# Fitting an antibody to the charged strands and loops of a DUF7718 protein

A surface that mixes acidic, basic and nonpolar side chains is an awkward thing to bind. A charge that attracts one residue may repel its neighbor, and covering a hydrophobic patch can strip water from the polar groups beside it. The target here, a DUF7718 domain-containing protein, posed this problem for an antibody Fv.

Target sequence: MSATEYVVPLGENARKRHYHESEKGKITAFVVQLEVFVNDQWREVIRYDSAHGFAHMDRYYLDGRKVKKDLNLDLSEALTLADEDIKENWKAYQRVFLEGR

Starting antibody: VH: QVQLVQSGAEVKKPGASVKVSCKASGYTFTDDYIHWVRQAPGQGLEWMGRILLSSGTTKYAPRLQDRVTMTRDTSTSTVYMELSSLRSEDTAVYYCARDGDEALDYWGQGTTVTVSS VL: DVVMTQSPLSLPVTLGQPASISCKSSQSLNLGRGKNLLNWFQQRPGQSPRRLIYEASNRDSGVPDRFSGSGSGTDFTLKISRVEAEDVGVYYCMQDFRLPFTFGQGTRLEIK

This is the structural model for those sequences.
């Protein structure tokens, strides 16, 4: 088993946090999330992960509302999707989070 | 306060089906998973499956997947679990449990299902 | 399936004394950043299970601070610092790292 963890600054007050585990060449666990700095703390905006045994996405809003979605993907596909989605769309996610209060 | 209220006890014969309901109150129904867990008399706990309330998508324990069906009705804030082709080994207390932020934080009161000939 | 093994299965304890329950998983439950997907439940006689601890060490709201969880990877422990009469029941560990969720066999805590 191997584990990888790193943080990538994305821009003004935004970063991607990445964690995954692999075993025998297969992804066995992951967390990939966008964090945004607001009100003197880092807040989760969107999180893709394998917790609870399946790939899913949680989206958070400043007002405390949370939306969940099953990805219906295997863990390797979901990890790739998560990295790419946050890389491509973090500005939009940050804007909606900050403007949605 | 969050509450999960389940339907009443059932007695069934082998080969029949049972449908247990779980009505949620005290929170917005559409943001959570509901899981089903059963406990045979004098035994431990067995996870059966779960349903995502917003979409109705399900995952089932492999051992039960051919016999279990979970559905929900968002207009009544109710989840249903149906188990078919019942056997005596299915005699158990059946629980629904909420999975909001962390797994299984609130549980229903349990529904006793007895399968006897 | 992830196999969860509890010990002891029977735990007689004198009131006011500490109690400790071990739970071992057949594979790591670590999701990174010290987050371990291991939960502890209490089932009092005739009642539904009640969650005490989530993510190995986080105590649920309303759970007395005499309950604490620790451990990581494959080895986890629930401790009760001073057992009270109301603590009688069966305690289960459960992993929510992989489907199906799996429980330990249970530890029956009794007052001697």
């Amino acid at each position: 088993m191997s584990a990888t963890e790193y943080v990538v600054p994305l821009g003004e007050n935004a970063r991607k946090r990445h964690y995954h585990e692999s075993e025998k060449g297969k992804i066995t666990a992951f967390v990939v999330q966008l964090e945004v700095f607001v009100n003197d703390q880092w807040r989760e905006v969107i999180r893709y992960d394998s917790a609870h045994g399946f790939a899913h996405m949680d989206r958070y809003y400043l007002d405390g509302r949370k939306v969940k979605k099953d990805l219906n993907l295997d863990l390797s596909e979901a990890l790739t999707l998560a990295d790419e989605d946050i890389k491509e769309n973090w500005k939009a996610y940050q804007r909606v989070f900050l403007e949605g209060r | 306060q969050v509450q999960l209220v389940q339907s009443g006890a059932e007695v069934k014969k082998p080969g029949a089906s049972v449908k247990v309901s779980c009505k949620a109150s005290g929170y917005t129904f559409t943001d959570d998973y509901i899981h089903w867990v059963r406990q045979a008399p004098g035994q431990g706990l067995e996870w059966m499956g779960r349903i995502l309330l917003s979409s109705g998508t399900t995952k089932y324990a492999p051992r039960l997947q051919d016999r279990v069906t979970m559905t929900r009705d968002t207009s009544t804030s109710t989840v249903y679990m149906e188990l078919s082709s019942l056997r005596s080994e299915d005699t158990a207390v059946y629980y629904c449990a909420r999975d909001g932020d962390e797994a299984l934080d609130y549980w229903g009161q349990g529904t006793t299902v007895t399968v006897s000939s | 399936d992830v196999v969860m093994t509890q010990s002891p299965l029977s735990l007689p304890v004198t009131l006011g004394q500490p109690a400790s329950i071990s739970c071992k998983s057949s594979q790591s439950l670590n999701l990174g950043r010290g987050k371990n997907l291991l939960n502890w439940f209490q089932q009092r006689p005739g009642q539904s299970p009640r969650r005490l601890i989530y993510e190995a060490s986080n105590r649920d709201s309303g759970v007395p601070d005499r309950f604490s969880g620790s451990g990581s990877g494959t080895d986890f422990t629930l401790k009760i610092s001073r057992v009270e009469a109301e603590d009688v029941g069966v305690y289960y560990c459960m992993q929510d790292f992989r489907l199906p969720f799996t429980f330990g066999q249970g530890t029956r805590l009794e007052i001697k």

All structures and binding effects described here were predicted by computation, and none was measured in a laboratory. Each step made one or more substitutions in the parent sequence, meaning the best design up to that point. Numbering runs sequentially along each chain and follows no antibody scheme. Antibody residues are labeled heavy or light, and all others belong to the target.

## CDR-L1 and CDR-H3

Step 1, light G32A, reduced predicted binding. Alanine added a methyl group to CDR-L1 and would have limited its backbone freedom, but neither this variant nor the starting antibody could be placed reliably on the target, so no contact explained the result.

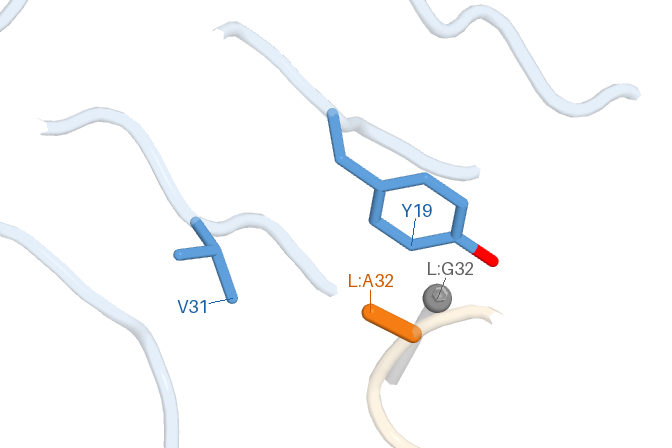
Light G32A near target Tyr19 and Val31, with the old side chain in gray, the new one in orange and target residues in blue. Only one of the repeated predictions is pictured each time, with dashes for its possible hydrogen bonds; the discussion ignores those that don't recur across predictions.

Step 2 paired heavy A103Y with light R33T, and the predicted effect was negative. CDR-H3 gained a large ring while CDR-L1 lost a positive charge. The binding mode stayed uncertain, and neither substitution could be blamed individually.

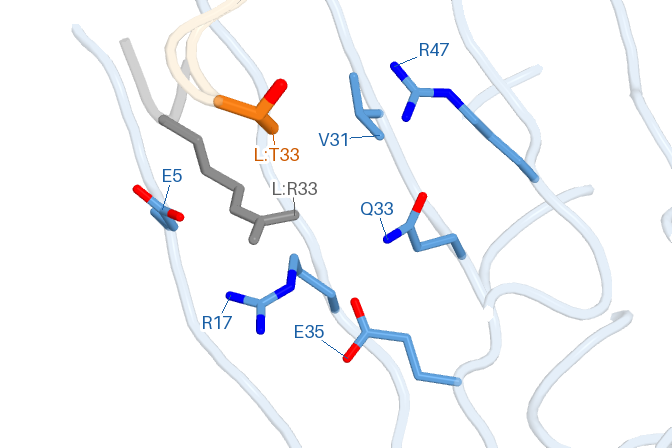
Light R33T with target residues including Arg17, Gln33 and Glu35.

With heavy D101W in step 3, the antibody was predicted to bind more weakly. Exchanging a small acid in CDR-H3 for a bulky indole still gave no dependable complex to interpret, and the starting antibody remained the parent sequence.

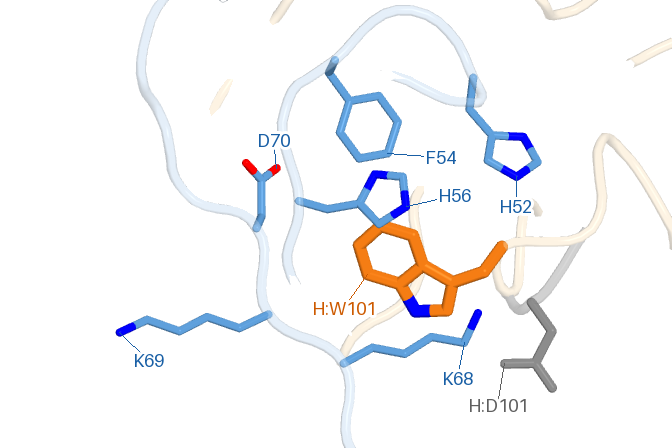
Heavy D101W near target His52, Phe54 and Lys68, with the old antibody overlaid on the new pose.

## The heavy chain at His52, Phe54 and Asp70

Step 4, heavy Y33R, improved predicted binding. A defined interface emerged, in which the new CDR-H1 arginine lay against Phe54 and formed a salt bridge with Asp70. Its long, positively tipped side chain plausibly suited a ring beside an acid, despite the like charge of nearby Lys68. The substitution was carried forward.

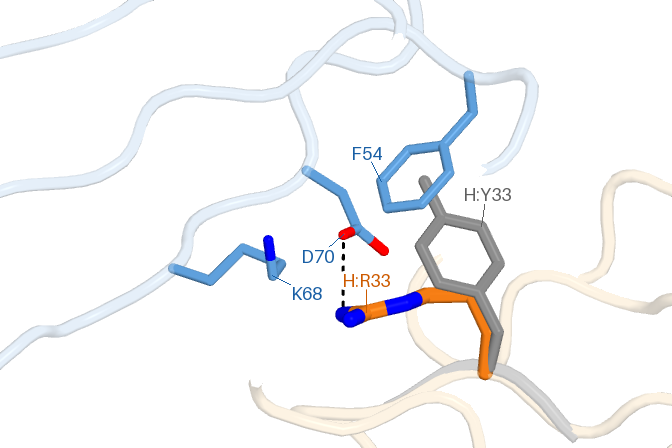
Heavy Y33R with target Phe54, Lys68 and Asp70, the old antibody overlaid on the new pose.

In step 5, heavy L52K had a positive predicted effect. The CDR-H2 leucine had rested on Phe54, whereas lysine formed a salt bridge with Asp70. Heavy Arg33 also no longer sat close to Lys68. Better charge matching probably outweighed the lost hydrophobic contact, and the lysine joined the parent sequence.

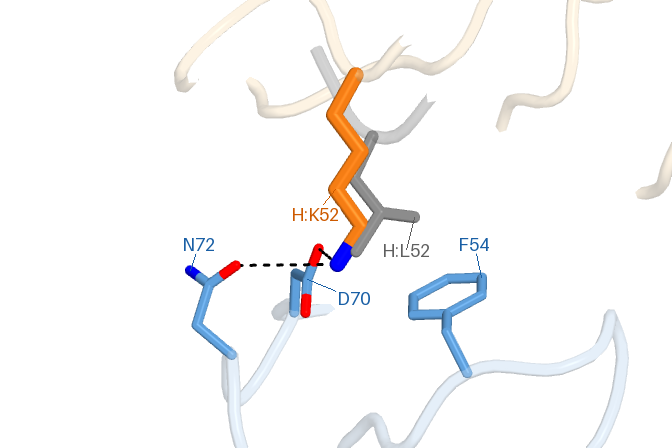
Heavy L52K with target Phe54, Asp70 and Asn72.

Predicted binding was essentially unchanged by heavy A103G in step 6. Both alanine and glycine only grazed His52. Elsewhere, heavy Arg50 gained a hydrogen bond to the Gly53 backbone and light Arg98 a salt bridge with Glu23, but these brought no clear net benefit. The alanine stayed.

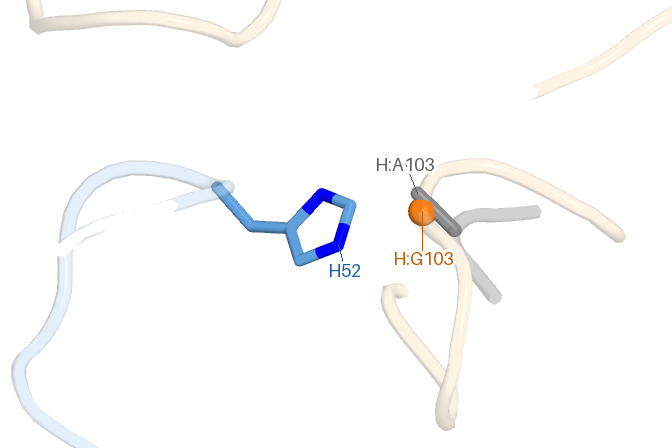
Heavy A103G beside target His52.

## CDR-L1 on the target's strands

Step 7, light R33Y, left predicted binding about the same. Arginine had formed a salt bridge with Glu35 while sitting near the positive Arg15 and Arg17. Tyrosine instead lay against Gln33, Glu35 and Glu44 and hydrogen-bonded to the Trp42 backbone. Losing attraction and repulsion together may have made an even trade, and the substitution was not kept.

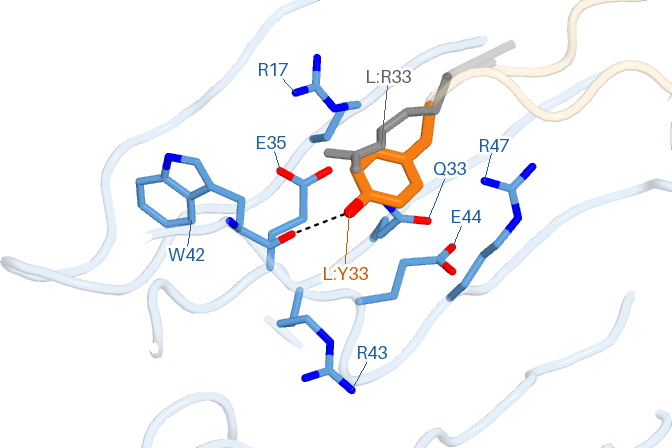
Light R33Y with target residues including Arg17, Gln33, Glu35, Trp42 and Glu44.

With light R33F in step 8, the antibody was predicted to bind more tightly. Phenylalanine gave up the Glu35 salt bridge and settled against Glu5, Arg17, His18, Tyr19, Val31 and Gln33. The light Gly32 backbone gained a hydrogen bond to Arg47, and heavy Lys52 came into contact with Phe54. With neither a charge nor a hydroxyl to satisfy, this ring may have suited the patch around Tyr19 and Val31 better than arginine or tyrosine did. This became the parent sequence.

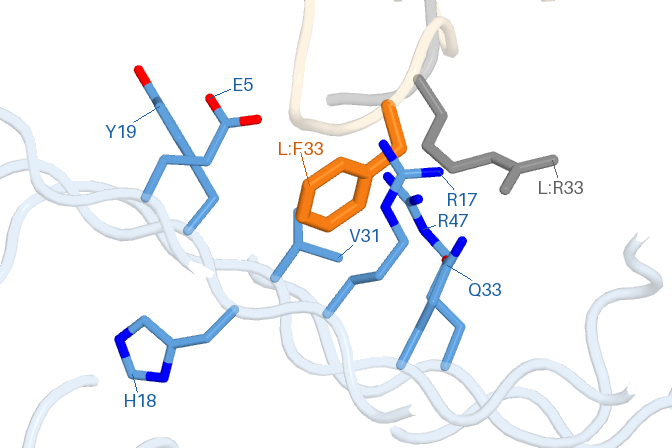
Light R33F with target residues including Arg17, Tyr19, Val31 and Gln33.

Step 9 combined light L31Y and light F33Y, and predicted binding was sharply reduced. Light Leu31 had nestled against Val31, Asp49 and Ala51, with its backbone hydrogen-bonded to Arg47, while light Phe33 covered the adjoining patch. With both tyrosines, no reliable binding mode remained. Their added bulk and polarity may have spoiled the fit, though their separate effects were unknown. Both were discarded.

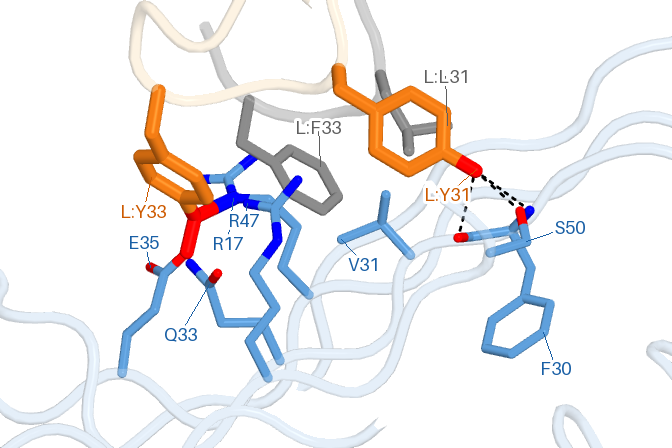
Light L31Y and light F33Y with target residues including Arg17, Val31, Gln33 and Arg47.

## The CDR3 loops and CDR-L1 around His52 and Glu21

The predicted effect of step 10, heavy D99E with light R98N, was negative. The longer heavy-chain acid preserved the hydrogen bond and packing with His52. Light Arg98, however, had formed a salt bridge with Glu21 and a hydrogen bond to the Thr28 backbone, and asparagine found no lasting partner. Heavy Ala103 also lost its packing with His52, and light Gly32 its bond to Arg47. Removing the arginine seemed the likelier cause, but it was not tested alone. Neither substitution was kept.

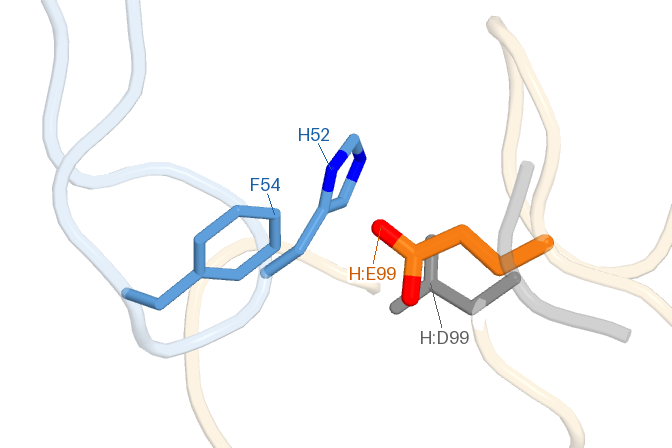
Heavy D99E with target His52 and Phe54.

Step 11 introduced light G34D and light F97K, and predicted binding improved. Light Phe97 had leaned on Ala29, while its lysine replacement formed a salt bridge with Glu21. Light position 34 made no persistent contact before or after, and the bond from light Gly32 to Arg47 disappeared. The new charge pair offered the simplest explanation, although the step did not isolate it. Both substitutions entered the parent sequence.

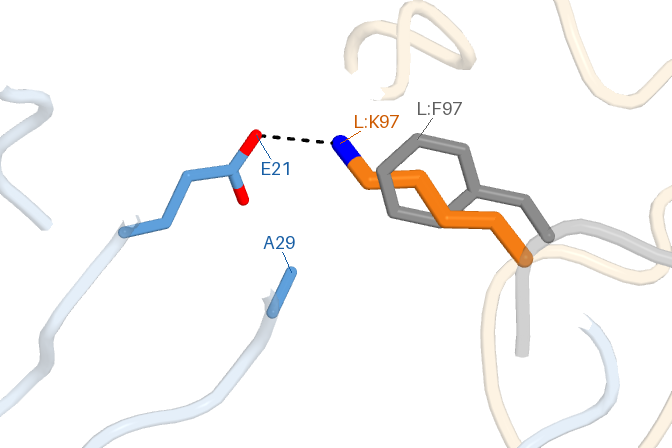
Light F97K with target Glu21 and Ala29.

Heavy E102T, in step 12, had a roughly neutral predicted effect. Glutamate had only brushed His52 and Lys66, and threonine only brushed His52. Neighboring heavy Asp101 gained a salt bridge with Lys68 but also approached the like-charged Asp58, changes that may have offset each other. The parent sequence was retained.

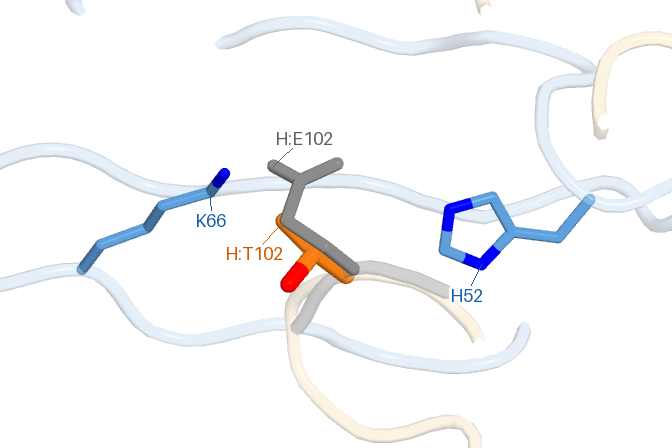
Heavy E102T with target His52 and Lys66.

Step 13, heavy D101G with light L31D, reduced predicted binding. Heavy position 101 made only glancing contacts in either form. Light Asp31 still touched Val31 and gained a salt bridge with Arg47, but lacked leucine's packing against Asp49 and Ala51. Heavy Asp99 lost its hold on His52, and heavy Lys52 left Phe54. These losses apparently outweighed the gains, which included a salt bridge from heavy Arg33 to Asp70. The pair was dropped with its individual effects unresolved.

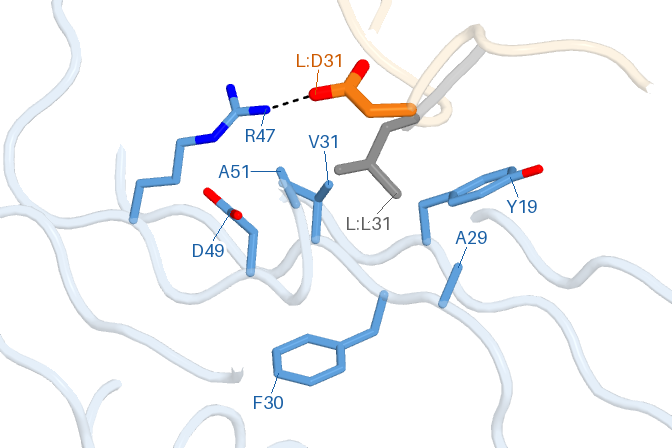
Light L31D with target residues including Val31, Arg47, Asp49 and Ala51.

## CDR-H2 and the flanks of the site

In step 14, the heavy K52Y variant was predicted to bind more weakly. Tyrosine touched Asp70 but replaced neither lysine's salt bridge to it nor the contact with Phe54. Farther away, heavy Asp99 disengaged from His52 and light Phe33 from Val31. Merely covering the acid seemed less useful than pairing with its charge, and the lysine stayed.

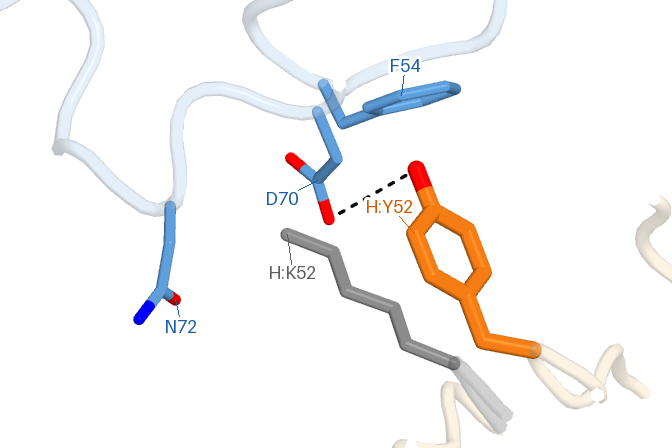
Heavy K52Y with target Phe54, Asp70 and Asn72.

Step 15, heavy K52E, had a negative predicted effect and was not carried forward. Glutamate put a negative charge beside Asp70, and the same contacts with Phe54, His52 and Val31 were lost. Heavy Arg33 paired with Asp70 but came close to Lys68. Of leucine, lysine, tyrosine and glutamate, the only cation fared best, suggesting that charge mattered at this position.

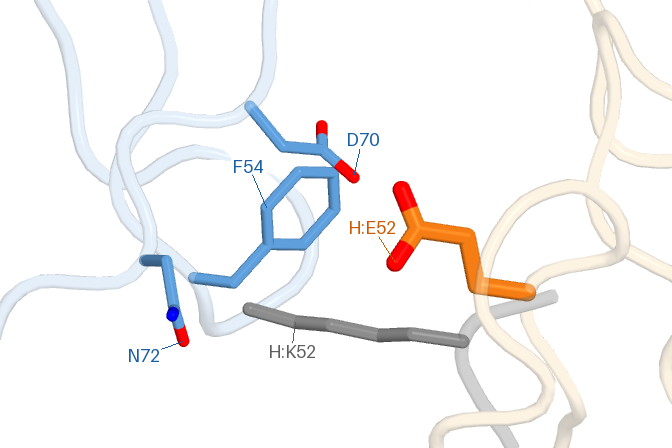
Heavy K52E with target Phe54, Asp70 and Asn72.

Step 16 combined heavy L53P with light N30L, and predicted binding improved. Heavy position 53 had no stable target contact in either form, and light position 30 continued to skim Tyr19 and Glu21. Elsewhere, light Asp34 gained a salt bridge with Arg47 while nearing Glu44, light Lys35 approached Lys66, and light Phe33 lost touch with Glu5 and His18. These mixed changes did not clearly explain the gain, which may have involved loop shape. Both substitutions were kept.

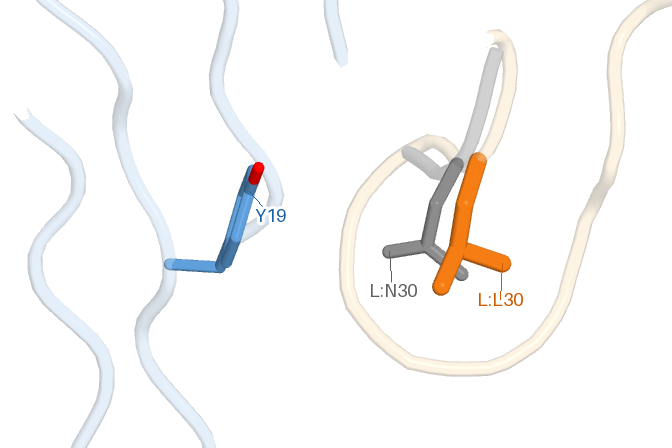
Light N30L beside target Tyr19.

## The interface as a whole

Step 16 gave the best design overall, with a confidently modeled interface and greatly improved predicted binding compared with the start. It carried heavy Y33R, L52K and L53P, together with light N30L, R33F, G34D and F97K.

Final antibody: VH: QVQLVQSGAEVKKPGASVKVSCKASGYTFTDDRIHWVRQAPGQGLEWMGRIKPSSGTTKYAPRLQDRVTMTRDTSTSTVYMELSSLRSEDTAVYYCARDGDEALDYWGQGTTVTVSS VL: DVVMTQSPLSLPVTLGQPASISCKSSQSLLLGFDKNLLNWFQQRPGQSPRRLIYEASNRDSGVPDRFSGSGSGTDFTLKISRVEAEDVGVYYCMQDKRLPFTFGQGTRLEIK

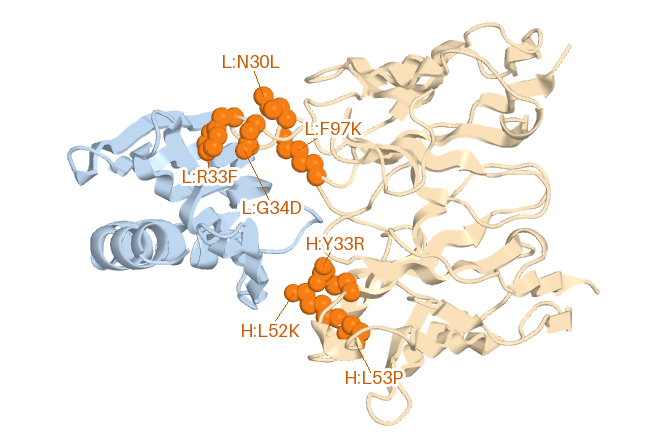
The whole final complex, with the target in pale blue, the antibody in pale orange and side chains that differ from the start as orange spheres.

For this target, the predictions favored long, positive side chains at two acidic regions. Heavy Lys52 paired with Asp70 and joined heavy Arg33 against Phe54, while light Lys97 met Glu21 and light Arg98 reached both Glu21 and Glu23. Around Val31 they favored hydrophobic residues, with light Leu31 extending to Ala51 and light Phe33 to Tyr19. His52 was held by hydrogen bonds from heavy Asp99 and light Asp96, with nonpolar support from heavy Ala103 and light Phe101.

The predictions argued against an acid or a tyrosine at heavy 52, and most strongly against tyrosines at both light 31 and light 33. Every step that replaced light Leu31 or light Arg98, or broke the contact between heavy Asp99 and His52, reduced predicted binding, even when a new salt bridge formed.